# A minibinder at the ends of the lumazine synthase chain

The target is a bacterial 6,7-dimethyl-8-ribityllumazine synthase, an enzyme of riboflavin biosynthesis. The site brings together its threonine-rich N-terminal stretch, its C-terminal helix and tail, and neighbouring loops. The binder is a 76-residue minibinder that faces this surface with two helices.

Target sequence: MLKASKIKTTTATGGRFAIVASTYNAKYVDAMLRAAQAELKKAKAESVEIIRVPGAYEIPVVATKLARTQLPSLSAIICLGVILRGATTHAEHIGSAVSNALMQIQLQHEIPVIHEVLLLENEQQAKERCLGKEFNRGTEAAQTALEMARVIQKLNLSGSL

Starting binder: VSKEEIDALEALLLKMRKIMVAYLDFKDYYDEYGYDEDDEEMDDFLSPSARIMYPLYVSFIYLRKLYRRLKREYNQ

The predicted pose of the binder on its target:
């Protein structure tokens, strides 16, 4: 996890982004979604498409569809979800499957996929990571997406034609 | 497609890339050494530039793909 830090300067970068956000645990996921949207808007993103899915397990199929079919390619895909361990005995399996799938999508399509599908012990952790103004993981996800979009842009502008 | 047309497309791509690289270098400098997060005058300058540079970047990517295809076909 990136160390949570407040970025003092938000400059316009442009780009096309998508956010795939589960509806399960909506209190926390919606707060992250709003924070991510606000950050991308401050950065003057060209477009932000939001797609809702029932739960964390459904995020990867939508992310891969977006990565494969969007033209021009997205600058980054932000994935938001919350899995509480007390809610299912399969929480760790779901979290691992999602993490592995998101990594594969990122590498296969060379598009940054920002993984904020949180596997948390309890609601107190969810409050701390999703509902804060200063340490909101949705804000951090958008900041990482913007930075990675710039990194990929620079790489695409280097080397031989 | 003639050699002259391929060369013209190459020259265009090189100019497009030079502009985009210059913009990104300037933005990196401003982000690192920027004076104030509330510098509204500089933000007003950078925001329109970002809106122009992203479509230019997309155009560059697709035109480079075309250039690479034409170059390969010409050399066959």

Every structure and every effect on binding here comes from computation, not experiment. Each mutant is made from the baseline, the best design so far, and compared with it. Mutations always refer to the binder.

## Along the target's loops

We begin with R17A+Y54E+Y62M. Binder R17 lies against target L157 and L161 and hydrogen-bonds to the G159 backbone. On helix 2, Y54 covers target G15, R16 and E46, while Y62 rests on target P72. The predicted call is reduced binding.

A17 keeps only target L157, M62 moves to target L71, and E54 hydrogen-bonds to target T13 and the G15 backbone. Losing the arginine's hold on the tail could hurt, as could placing an acid beside target E46, but this mutant cannot separate the causes.

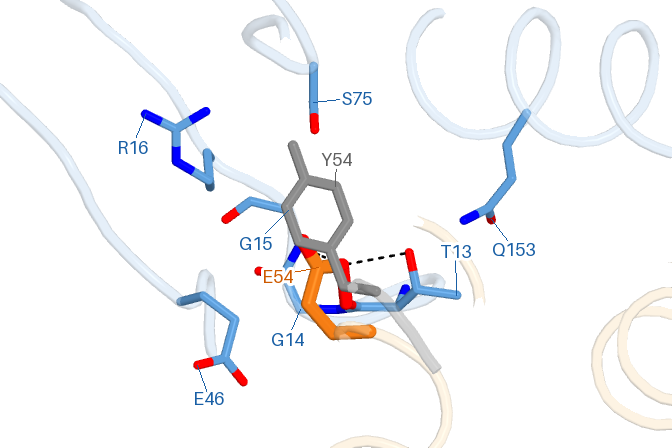
Y54E near target T13, G14, G15 and E46, with the old side chain gray, the new one orange and target residues blue. These views use one predicted model apiece and draw its polar contacts as dashes; the text goes by what most predictions agree on, which may be fewer bonds.

Y54F removes just the hydroxyl from the ring lying over target G15, R16 and E46. Should the binder carry it, its predicted affinity holds steady. The phenylalanine keeps those partners and adds target G14, suggesting that the hydroxyl is dispensable here. The starting design remains the baseline.

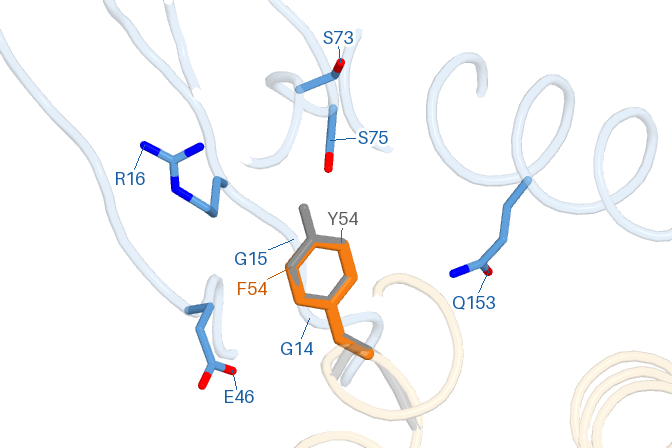
Y54F beside target G14, G15, R16 and E46.

Y30D replaces a helix 1 tyrosine that only grazes target T11. The mutation is predicted to compromise affinity. D30 finds no stable partner, binder K27 leaves target T13, and binder D31 loses its salt bridge to target R150. So faint an original contact hardly explains the cost; another acid among the binder's aspartates may unsettle this end of the helix.

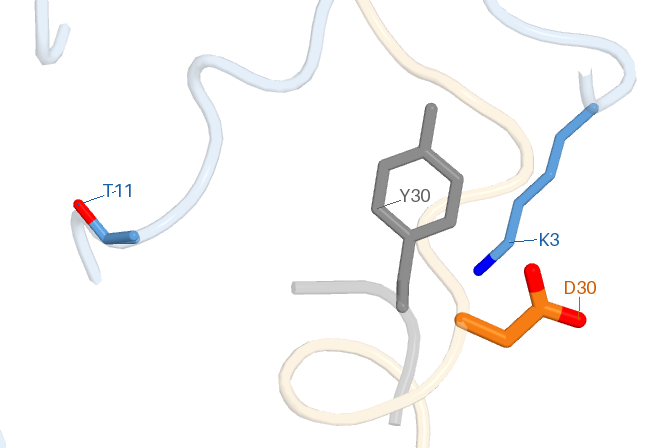
Y30D with target K3 and T11.

Y62R puts a flexible cation in place of the ring resting on target P72. The computed verdict is essentially unchanged binding, and the mutation is not kept. The arginine merely brushes target L71 and P72, so close packing at this position seems to contribute little.

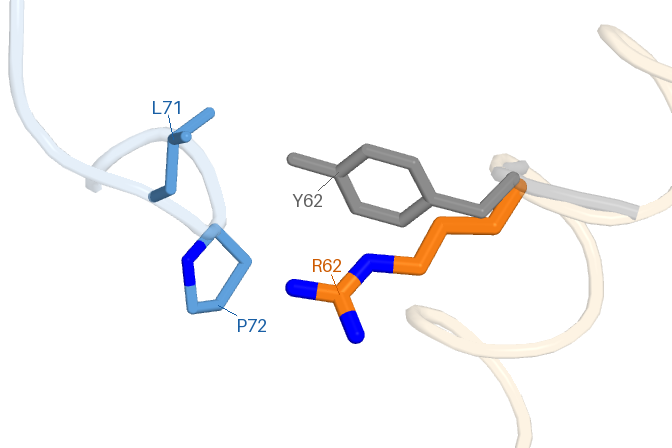
Y62R next to target L71 and P72.

## The target's C-terminal helix and N-terminal stretch

V21D changes a helix 1 valine that sits just within reach of target L157. With this mutation, affinity is expected to fall sharply. The aspartate is still only in glancing contact with that leucine, and binder K27 loses its hydrogen bond to target T11. A likely problem is that the carboxylate gives up some water beside a hydrophobic side chain and gains no salt bridge in return.

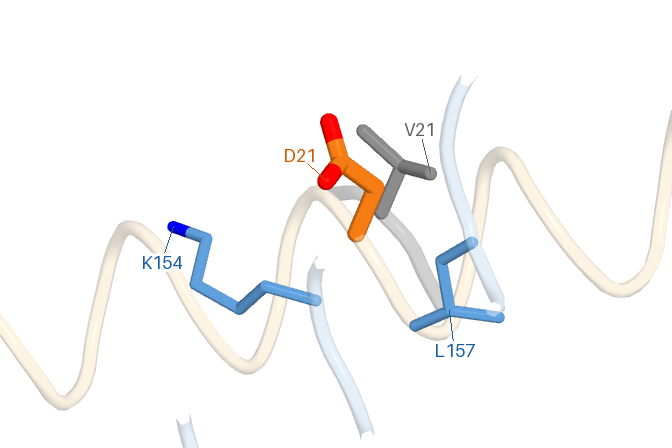
V21D facing target K154 and L157.

E37H lies in the binder's connecting loop, where the glutamate skims target K8. The mutation spares predicted affinity without improving it. The histidine settles against target T9, but this peripheral contact apparently adds little, and the baseline stands.

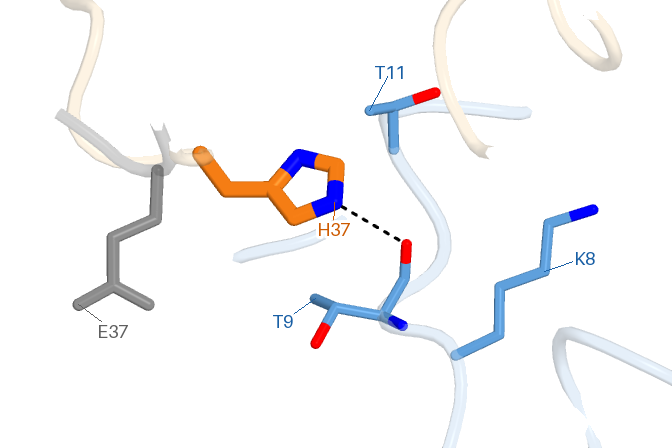
E37H near target K8, T9 and T11.

Y57S removes a helix 2 ring that lies across target Q153, N156 and L157 and hydrogen-bonds to N156. The prediction is weaker binding. Serine makes a hydrogen bond to target Q153 but replaces none of the packing, and binder R17 also loses target L157. A small polar group seems a poor substitute for a ring spanning a turn of the target helix.

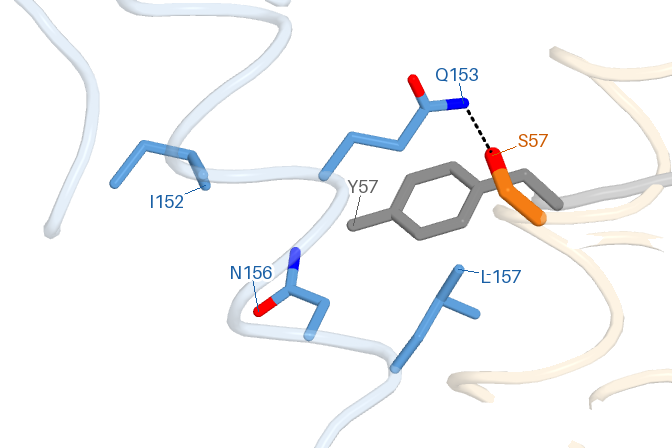
Y57S against target Q153, N156 and L157.

D31W replaces an aspartate that hydrogen-bonds to target T11 and forms a salt bridge with target R150. Should the binder carry it, modelled affinity stays about level. The tryptophan gives up both interactions and lies against target K6 and K8 instead. Packing along the lysine chains may offset the lost polar contacts, but the trade is not carried forward.

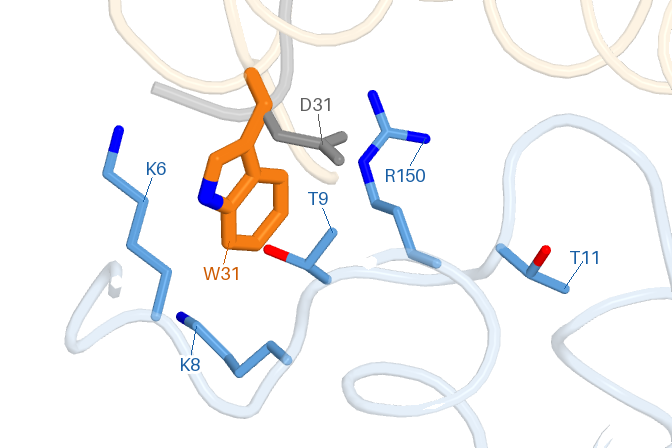
D31W among target K6, K8, T11 and R150.

## Where the target's helix meets its tail

L24N+Y57F+F60M alters both binder helices. L24 contacts target K154, Y57 spans target Q153, N156 and L157, and F60 lies against target L157 and L161. Together, the mutations severely compromise predicted affinity.

The mutant cannot be placed reliably on the target, so there are no new contacts to read. Making position 24 polar, removing the hydroxyl at 57 and losing the ring at 60 could each weaken the same patch.

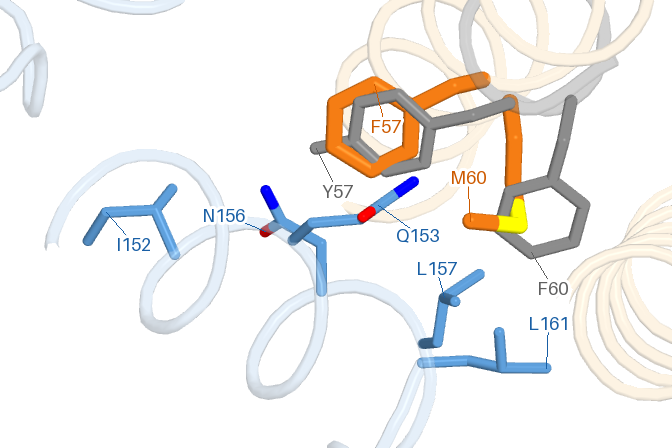
Y57F and F60M with target Q153, N156, L157 and L161.

M20L+I61L+R64Q works on the same region. Binder M20 touches target L157 and binder I61 touches target N156, while R64 hydrogen-bonds to the target's N156 backbone and leans on its L161. The predicted call is enhanced binding, and this mutant becomes the baseline.

Both leucines keep their predecessors' partners, whereas Q64 only brushes target N156, S160 and L161. Binder V21 now packs against target L157, and binder D31 against target T11. Leucine may fit better or support the helices, but no single mutation can claim the gain.

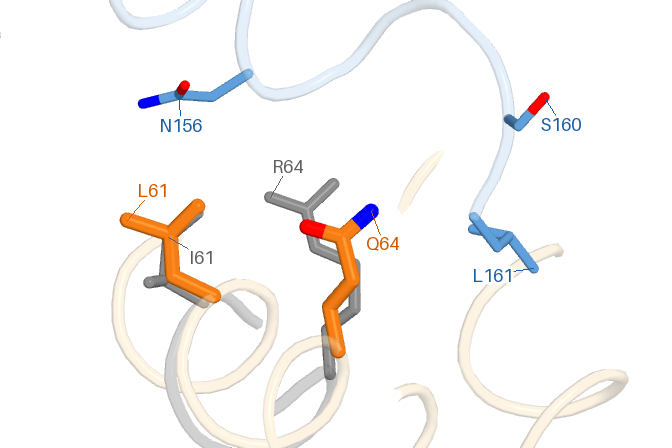
R64Q and I61L beside target N156, S160 and L161.

## Across the binder's two helices

In V21A+D31E+Y54P, the valine being replaced contacts target L157, the aspartate engages target T10, T11 and R150, and the tyrosine covers target G14 and G15. Should the binder carry all three, its computed affinity drops steeply.

A21 scarcely reaches target L157, E31 loses the hydrogen bonds and salt bridge, and P54 sits on target T13. Proline is a plausible culprit, since it both removes the aromatic ring and disrupts backbone hydrogen bonding in a helix, though the other mutations may share the blame.

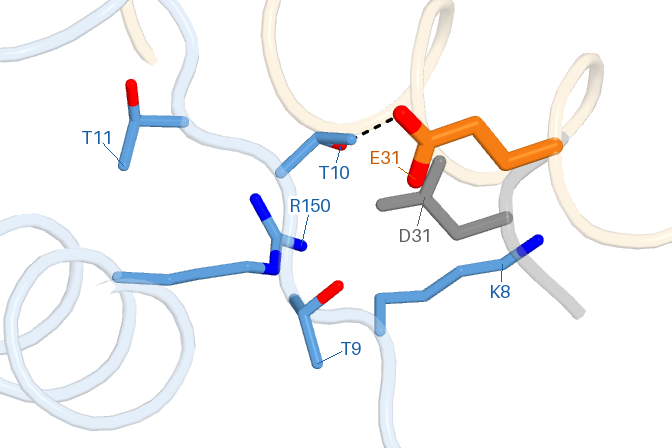
D31E near target K8, T9, T10, T11 and R150.

K15A trims a helix 1 lysine that has no lasting contact with the target. The mutation boosts predicted affinity and joins the baseline. Alanine makes no stable contact either, so the interface does not explain the gain. Its strong preference for helices might help the binder hold its shape.

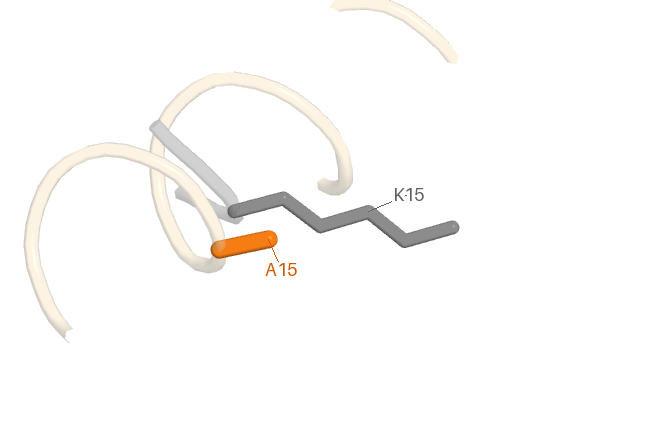
K15A on the binder, with no target residue close enough to draw.

Next is L24I+Y54F+F60K. In this baseline, L24 touches target T13, Q153 and K154, Y54 covers target G14 and G15, and F60 meets target L157 and L161. The prediction is greatly reduced binding.

No dependable binding arrangement emerges. Y54F alone is tolerated in the starting design, which points toward the other two mutations. Lysine at 60 would bring a charge against two target leucines, and a β-branched isoleucine at 24 may fit poorly.

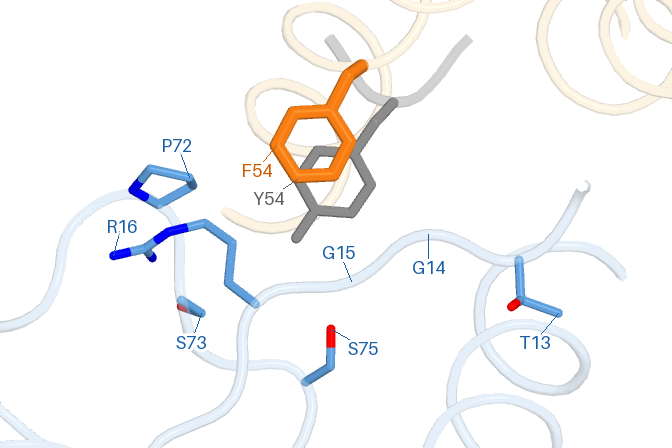
Y54F with target T13, G14, G15 and S75.

D43W+Y57Q+R68Y runs the length of helix 2. D43 touches target K44, Y57 holds target Q153, N156 and L157, and R68 hydrogen-bonds to the backbone of target S160 and L161. With these mutations, affinity is expected to fall a long way.

The modelled complex is too uncertain to interpret. Losing the ring at 57 would be consistent with Y57S, but the mutant also removes an acid beside a target lysine and an arginine that holds the tail.

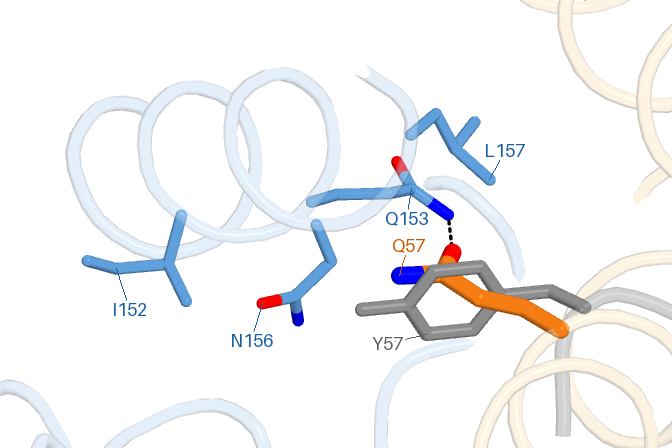
Y57Q beside target I152, Q153, N156 and L157.

L13K+D28Q+Y57Q pairs the same change over the target helix with two on helix 1. L13 rests on target L161, and D28 forms salt bridges with target R150 and K154. The combination heavily compromises computed affinity.

Here too the binder finds no convincing placement. Y57Q is common to both mutants but is never tested alone. A charge beside the target's terminal leucine and the loss of the D28 charge could also be costly.

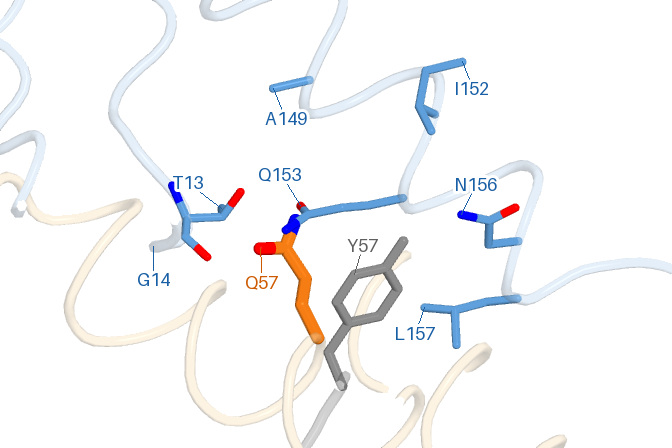
Y57Q, with the mutant laid onto the earlier design's pose, near target Q153, N156 and L157.

## The target's threonines, tail and glycines

K27I replaces a lysine that hydrogen-bonds to target T11 and the A12 backbone, touches target T13, and sits near the like charge of target R150. The predicted call is stronger binding, and the mutation is carried forward.

Isoleucine packs against target T13 and R150. Elsewhere, binder Y35 reaches target T9, binder L46 meets target T11, and binder S47 hydrogen-bonds to target E46. Exchanging charge repulsion for nonpolar packing probably outweighs the lysine's lost hydrogen bonds.

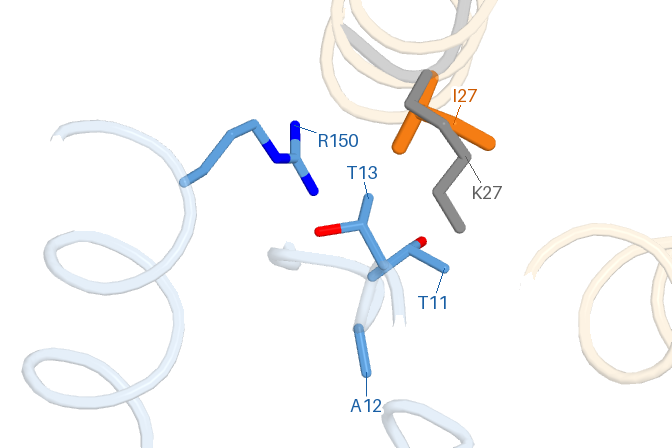
K27I among target T11, A12, T13 and R150.

Y67W enlarges a ring that lies against target L161. Should the binder carry it, predicted affinity hardly moves, so the tyrosine stays. Tryptophan keeps the same partner, while some other contacts lapse, including the salt bridge from binder D43 to target K44. Either ring seems sufficient to cover this leucine.

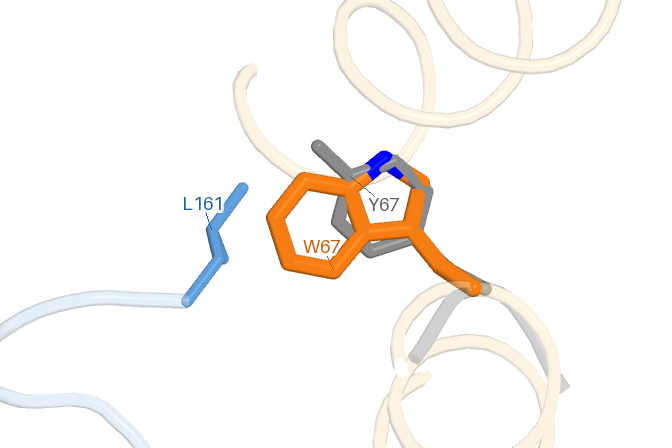
Y67W next to target L161.

Y54S shortens the residue that covers target G14 and G15 and, in this baseline, hydrogen-bonds to target S75. The mutation is predicted to compromise affinity severely.

Serine hydrogen-bonds to target E46 and the T13 backbone, but it leaves the glycines, and binder I27 loses target T13 and R150. Glycines expose backbone that a flat ring can lie against, and new hydrogen bonds apparently cannot replace that fit. This agrees with the tolerance of phenylalanine and with the losses in the mutants containing glutamate or proline here.

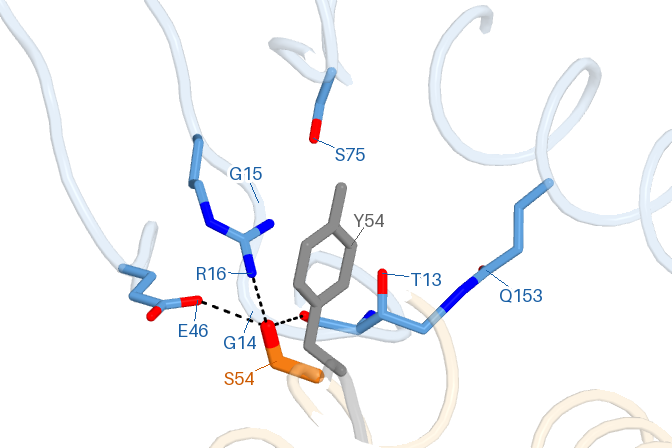
Y54S with target T13, G14, G15, E46 and S75.

## The whole interface

The best design carries K15A+M20L+K27I+I61L+R64Q. Its predicted binding is far better than that of the starting design, and its interface is modelled with confidence.

Final binder: VSKEEIDALEALLLAMRKILVAYLDFIDYYDEYGYDEDDEEMDDFLSPSARIMYPLYVSFLYLQKLYRRLKREYNQ

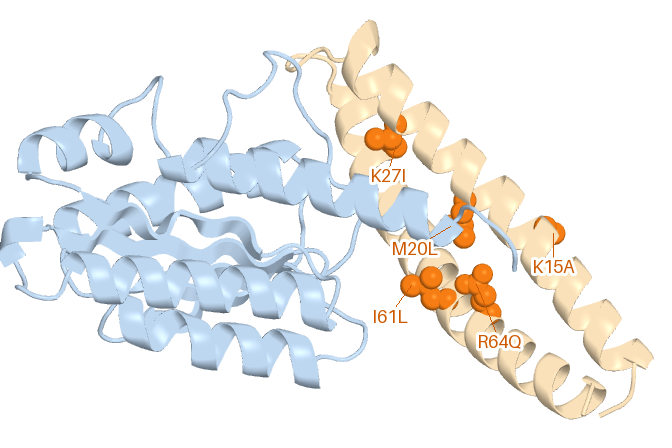
The final complex, with the target pale blue, the binder pale orange and side chains that differ from the start as orange spheres.

The predictions favor aromatic rings at binder positions 54 and 57, one over target G14 and G15 and the other across target Q153, N156 and L157. Serine is costly at either. They also favor a nonpolar surface around target L157 and L161, supplied by binder L13, L14, L20, F60 and Y67, with R17 and R68 hydrogen-bonding to the tail's backbone. The case for most of these rests on contacts and combined mutations, as does that for L61 and Q64.

Near target R150, the predictions prefer isoleucine to lysine at binder position 27. Binder D28 and D31 supply salt bridges there, although tryptophan can stand in at 31. Away from the interface, alanine is preferred to lysine at binder position 15, while positions 37, 62 and 67 tolerate the substitutions tried.

The changes to avoid, on these predictions, are losing the ring at 54 or 57, placing aspartate at 21 or 30 and, less certainly, putting lysine against the target's C-terminal leucines.